Q: The target is peptidyl-prolyl cis-trans isomerase A from Escherichia coli O157:H7.

Target sequence: AKGDPHVLLTTSAGNIELELDKQKAPVSVQNFVDYVNSGFYNNTTFHRVIPGFMIQGGGFTEQMQQKKPNPPIKNEADNGLRNTRGTIAMARTADKDSATSQFFINVADNAFLDHGQRDFGYAVFGKVVKGMDVADKISQVPTHDVGPYQNVPSKPVVILSAKVLP

Starting nanobody: DVQLVESGGGLVQPGGSLRLSCAASGRIPSDSSEGWFRQAPGKEREFIGAIILPGGVTYYALSEKGRFTISRDNSKNTLYLQMNSLRPEDTAVYYCAARPLIPFPELSEFDYWGQGTLVTVSS

The two are predicted to dock like this:
Amino acid sequence: AKGDPHVLLTTSAGNIELELDKQKAPVSVQNFVDYVNSGFYNNTTFHRVIPGFMIQGGGFTEQMQQKKPNPPIKNEADNGLRNTRGTIAMARTADKDSATSQFFINVADNAFLDHGQRDFGYAVFGKVVKGMDVADKISQVPTHDVGPYQNVPSKPVVILSAKVLP
Amino acid sequence: DVQLVESGGGLVQPGGSLRLSCAASGRIPSDSSEGWFRQAPGKEREFIGAIILPGGVTYYALSEKGRFTISRDNSKNTLYLQMNSLRPEDTAVYYCAARPLIPFPELSEFDYWGQGTLVTVSS
Repeated sequence: AKGDPHVLLTTSAGNIELELDKQKAPVSVQNFVDYVNSGFYNNTTFHRVIPGFMIQGGGFTEQMQQKKPNPPIKNEADNGLRNTRGTIAMARTADKDSATSQFFINVADNAFLDHGQRDFGYAVFGKVVKGMDVADKISQVPTHDVGPYQNVPSKPVVILSAKVLP
Repeated sequence: DVQLVESGGGLVQPGGSLRLSCAASGRIPSDSSEGWFRQAPGKEREFIGAIILPGGVTYYALSEKGRFTISRDNSKNTLYLQMNSLRPEDTAVYYCAARPLIPFPELSEFDYWGQGTLVTVSS
């Protein structure tokens, strides 16, 4: 919609452009944009990728060291946006209000993540408008385990930069 | 209480085939991933492949090169591993495992593992 921010993720696998839904997910969008503008996502990875499900990133370096995020935000999963293919949502722990920096892009329709299906759900805050083929490719890269972390790309997929577009 | 029980292991000649089964007792969430692993003597546990229960997408470790096929019978709550063109280096204990599909910022806290079934491939 008019006035919705666009963010360009320049990754080692190609570019992904997001359109963020400021009207339906204002807290999640502002949180994401703050991380983008501070440079937090630069040189983080998509550290967990699962074909047929999602690609998840924005929290770890390629050495699998977790960066210290800002405080958590409230969960906006009750905003009416659904976890369909191509949407971006906030990752979180079992505590519904624990989301910080990590996000995931759905590569399938994942209705079980929606508000009220399994639990309070995962807050969708935007969608891919360019580069869904890049997201699909990332989901299918070879993976391995790194200590307790599973589904880690064997060759890191790095978010080289993230920028809000004019 | 959830238990996963593998069966179908045994002695098989090189070039042969074997189908492993993994039956779940108790409640595994239908929005889970289920997979197969193996561990040869003295080696680390090795991922073989998995199925995403919602939608049925399968994926495999690169090393398998199409010899192994994962399938699932949802009515029997049973996961299968079809192994073809078996070689002596496939000798290992084979495990099934299940995990929730959860986009947590950290690893999943819930893994269910079977006790394993031995596959021996020898001439």

A: All structures and changes in binding here are predictions, not measurements.

Q: How is binding affected by changing the binder's Pro54 to Ser and Leu107 to Ser?

A: Negatively in the prediction, though only slightly, so the starting design remains the parent. Pro54 in CDR2 rests against target Phe112, which serine only grazes. In CDR3, Leu107 brushes target Pro148 and Tyr149, while serine reaches only Pro148. Other contacts shift both ways, and neither substitution can be blamed alone.

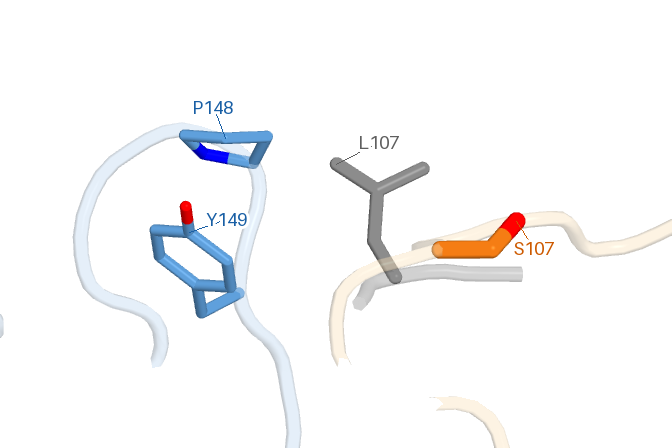
Leu107 to Ser beside target Pro148 and Tyr149, with the old side chain gray, the new one orange and target residues blue. Here and below, any dashes link polar atoms that lie close in one sampled model; a bond that most other predictions lack is treated as absent in the text.

Q: Would you keep the Ile52 to Val variant or drop it?

A: Keep it as the new parent; predicted binding improves slightly. This CDR2 isoleucine lies against target Ile50, whereas valine, one carbon smaller, lightly touches Ile50, Pro51 and Gly52. It may fit that edge more easily, though the contacts offer no clear explanation.

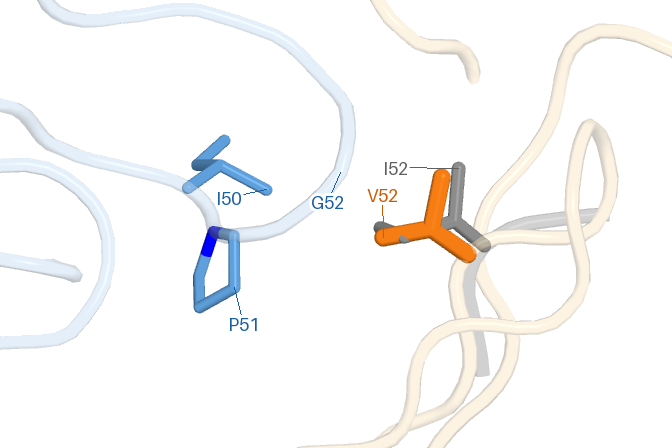
Ile52 to Val beside target Ile50, Pro51 and Gly52.

Q: Would a variant with Ile102 to Tyr, Phe104 to Leu and Ser108 to Gly be preferred over the parent?

A: No, the parent is predicted to bind better and stays. Within CDR3, Tyr102 adds contact with target Arg118, but Leu104 loses target Ala94 and Gly108 gives up a hydrogen bond to target Arg48. Binder Pro105 also loses its packing and hydrogen bond with target Gln102. The losses may together outweigh the gain.

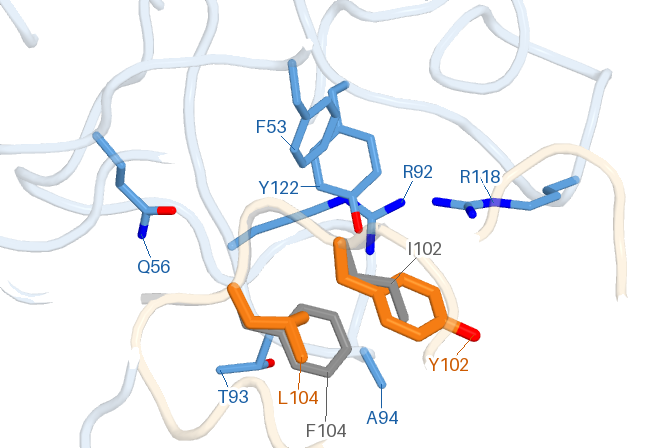
Phe104 to Leu and Ile102 to Tyr, with target residues including Gln56, Thr93, Ala94 and Arg118.

Q: Does Pro105 to Trp reduce the binder's affinity?

A: No, it leaves predicted affinity about as is, and proline stays. Tryptophan keeps this CDR3 position's contacts with target Arg92, Thr93 and Gln102, reaches Gln66, and bonds to the backbones of Arg92 and Ser98. Hydrogen bonds to target Gln102 and, from binder Ser108, to target Arg48 disappear, perhaps cancelling the benefit.

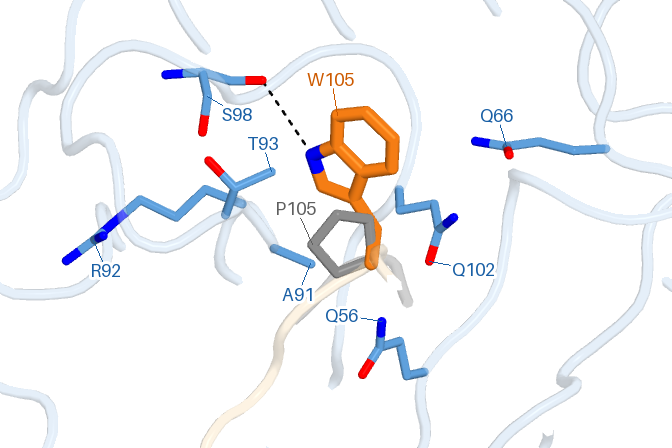
Pro105 to Trp among target residues including Gln66, Arg92, Ser98 and Gln102.

Q: If the parent acquires Phe104 to Gln, which direction does binding move?

A: Downward, the prediction says, so the parent stands. Glutamine preserves the backbone hydrogen bond to target Gln56 but loses the ring's packing against Thr93 and Ala94. Next door, binder Pro105 again loses both its packing and its bond with target Gln102.

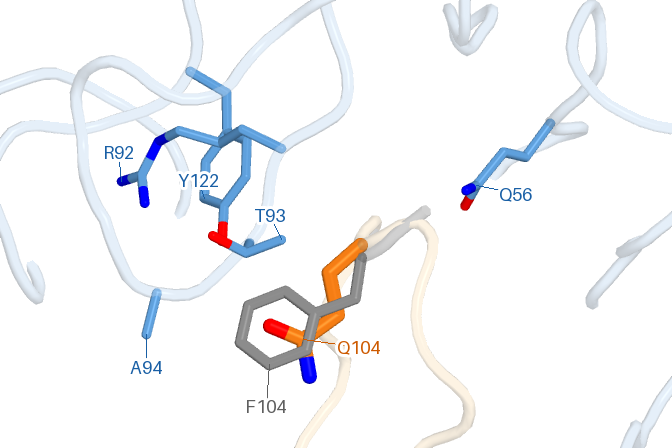
Binder Phe104 to Gln near target Gln56, Thr93 and Ala94.

Q: How is binding affected by Phe104 to Ser?

A: Positively, by a slight predicted margin, and serine joins the parent. It too keeps the bond to target Gln56 and loses the ring's contacts, so those look dispensable. Here, however, binder Pro105 stays against target Gln102, despite losing that hydrogen bond, and gains target Ala91. A small residue may let its neighbor settle in a way glutamine doesn't.

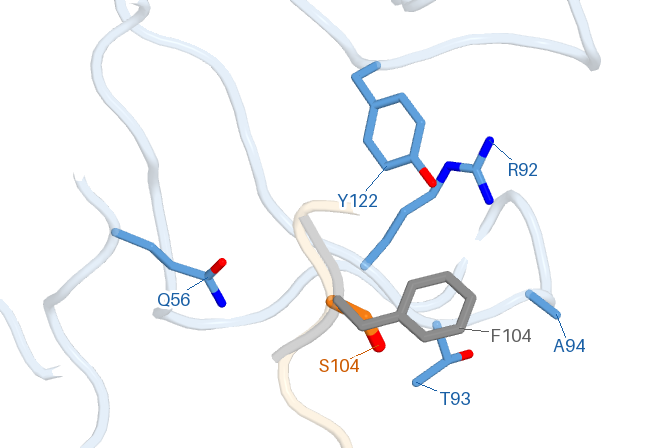
Binder Phe104 to Ser near target Gln56, Thr93 and Ala94.

Q: Would you keep or drop a variant with Pro105 to Thr and Phe110 to Trp?

A: Keep it; modelled binding improves greatly, and both substitutions carry forward. Unlike proline, threonine has a backbone NH and a hydroxyl to donate, and Thr105 bonds to the backbones of target Arg92 and Thr93. Further along CDR3, Trp110 hydrogen-bonds to target Gln150, where phenylalanine simply packed. The credit can't be divided, and Trp105 made the same Arg92 bond without a net gain.

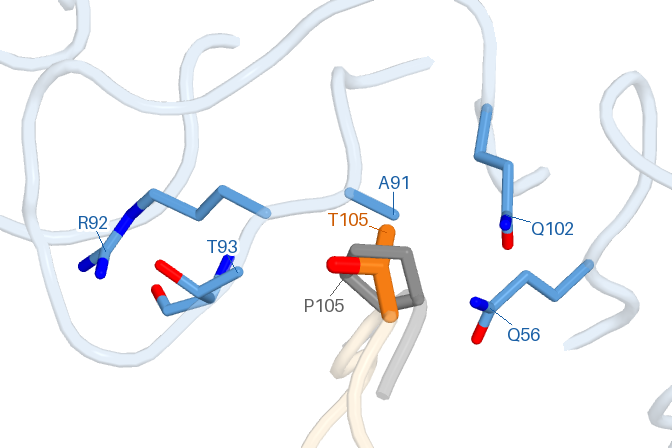
Pro105 to Thr beside target Ala91, Arg92, Thr93 and Gln102.

Q: Would Arg99 to Lys with Ser108 to Val be preferred over the parent?

A: Yes, it is predicted to bind slightly better and becomes the parent. In CDR3, Lys99 keeps arginine's hydrogen bonds to target Gln150 and Asn151, and still puts a positive charge near target Arg48. Val108 only skims Arg48 and Gln150, losing serine's backbone bond to the latter. These contacts don't explain the gain.

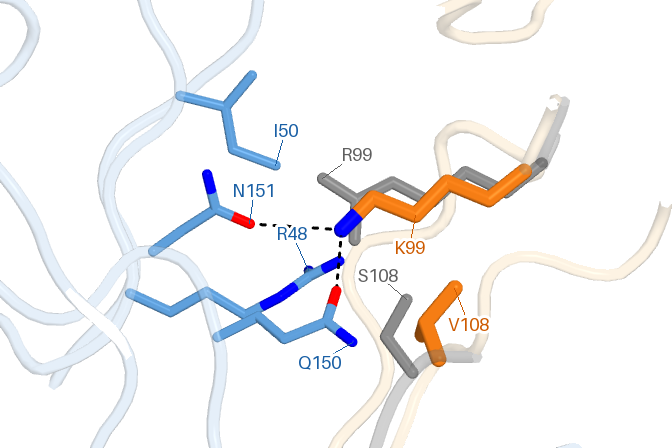
Arg99 to Lys and Ser108 to Val near target Arg48, Gln150 and Asn151.

Q: Does Thr105 to Gln reduce affinity?

A: No, computed affinity hardly moves, and threonine stays. Glutamine retains the packing and the backbone bond with target Arg92, while trading the bond to Thr93 for bonds to Ser98 and Thr100. Binder Glu106 and Trp110 each lose a hydrogen bond, so the exchange may simply balance out.

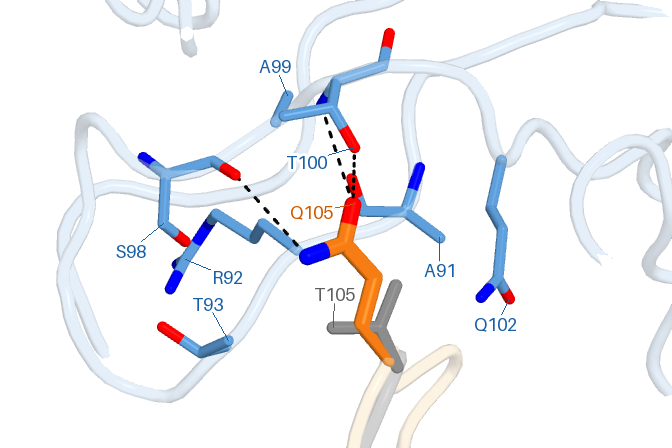
Thr105 to Gln beside target Arg92, Thr93, Ser98 and Thr100.

Q: Suppose the parent acquires Val52 to Ser and Lys99 to Asn. Which way does binding move?

A: Sharply downward in the prediction, so neither is kept. Ser52 replaces valine's light touch with a bond to the backbone of target Pro51 and packing against Gly52. The shorter Asn99 loses lysine's bonds to target Gln150 and Asn151, and binder Tyr59 also loses its bond to Asn151. Releasing that target loop plausibly costs more than removing the charge near Arg48 saves, though neither substitution is tested alone.

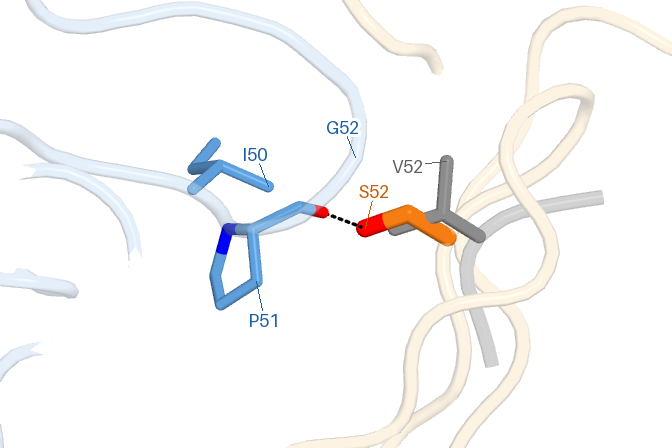
Val52 to Ser beside target Ile50, Pro51 and Gly52.

Q: How is binding affected by Pro54 to Ser with Glu106 to Arg?

A: Negatively, as modelled, and the parent is unchanged. Ser54 grazes target Phe112 as proline does in this parent, but no longer Gly52. In CDR3, Arg106 keeps glutamate's contact with target Thr93 but loses its bond to the Ala94 backbone. Binder Lys99 also loses its bond to target Asn151. Either substitution could be responsible.

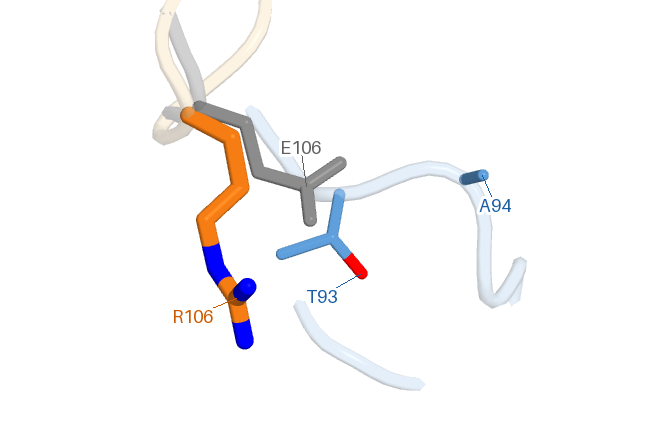
Glu106 to Arg beside target Thr93 and Ala94.

Q: Would you keep or drop the combination of Ser33 to Ala, Gly55 to Thr and Glu106 to Arg?

A: Keep all three; predicted binding improves slightly. Position 33 in CDR1 has no steady target contact before or after. In CDR2, Thr55 nestles against target Gly52 and bonds to its backbone, where glycine made no lasting contact. Arg106 behaves as in the previous round, suggesting that its companions account for the different outcome.

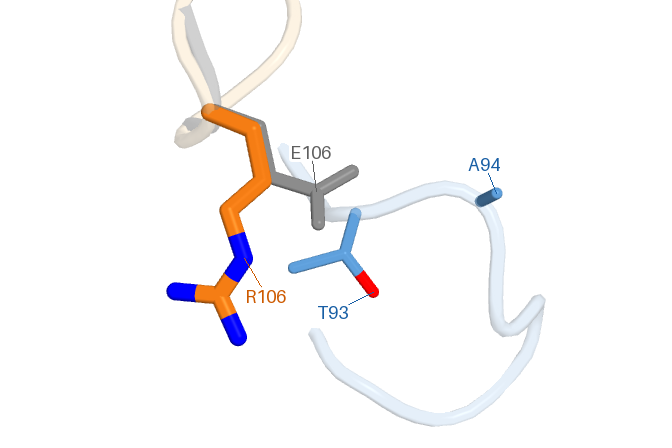
Glu106 to Arg with target Thr93 and Ala94.

Q: Would the Pro103 to Ser variant be preferred for engaging the target?

A: No, the parent is predicted to bind far better and is retained. Pro103 in CDR3 sits against the target's Phe104, Leu113 and Tyr122, a hydrophobic pocket that probably suits its rigid, nonpolar ring. With small, polar serine, the binder can't be placed reliably, so its new contacts are unknown.

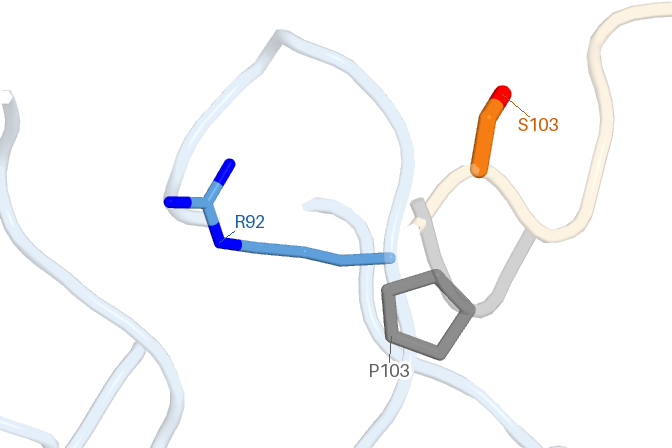
Pro103 to Ser near target Arg92, with the old binder laid onto the new pose.

Q: Does Ile102 to Thr reduce affinity?

A: No, expected affinity stays about level, and isoleucine remains. Both residues bond to target Arg48 through their backbone, which may explain the tolerance. Threonine adds a hydrogen bond to target Tyr122, while binder Tyr59 and Trp110 lose theirs to target Asn151 and Gln150.

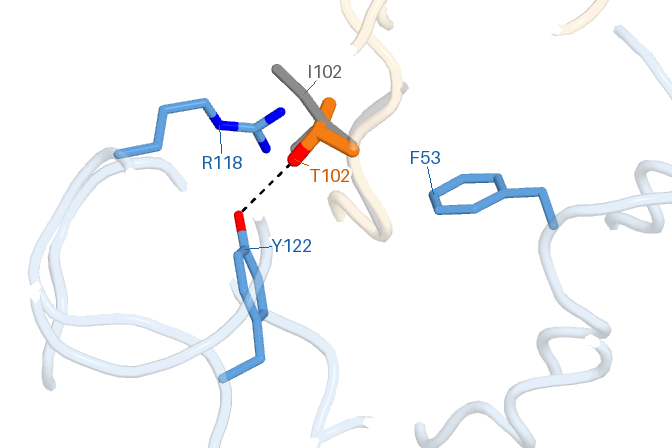
Ile102 to Thr near target Phe53, Arg118 and Tyr122.

Q: Which design comes out best overall?

A: The one carrying Ser33 to Ala, Ile52 to Val, Gly55 to Thr, Arg99 to Lys, Phe104 to Ser, Pro105 to Thr, Glu106 to Arg, Ser108 to Val and Phe110 to Trp. It is predicted to bind far better than the start, with a confidently modelled interface.

Final sequence: DVQLVESGGGLVQPGGSLRLSCAASGRIPSDSAEGWFRQAPGKEREFIGAIVLPTGVTYYALSEKGRFTISRDNSKNTLYLQMNSLRPEDTAVYYCAAKPLIPSTRLVEWDYWGQGTLVTVSS

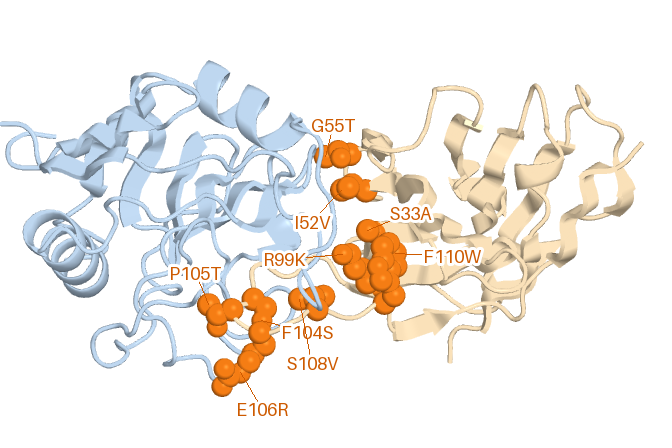
The final complex, with the target pale blue, the binder pale orange and side chains that differ from the start as orange spheres.

Q: What does this target want from a binder?

A: The predictions favor a CDR3 that seats Pro103 in the hydrophobic pocket, flanked by backbone bonds from binder positions 102, 104 and 105 to target Arg48, Gln56 and Arg92. Isoleucine or threonine serves at 102, and small serine does best of those tried at 104. They favor threonine or glutamine at 105 together with Trp110, and apparently a long hydrogen-bond donor at 99 that reaches target Gln150 and Asn151.

Around that core, the preferred binder has Val52 and Thr55 near target Gly52. Binder Leu101 lies against target Phe53 and Phe112, binder Tyr59 against target Ile50 and Pro51, and binder Asp31 forms a salt bridge with target Arg118, though these three are never varied.

The predictions argue against binder Ser103 above all, and also Gln104 and the pairing of Ser52 with Asn99. Ser54 and the Tyr102, Leu104 and Gly108 trio are suspect, but appear only in combinations. Extra contacts alone, as with Trp105, need not improve predicted binding.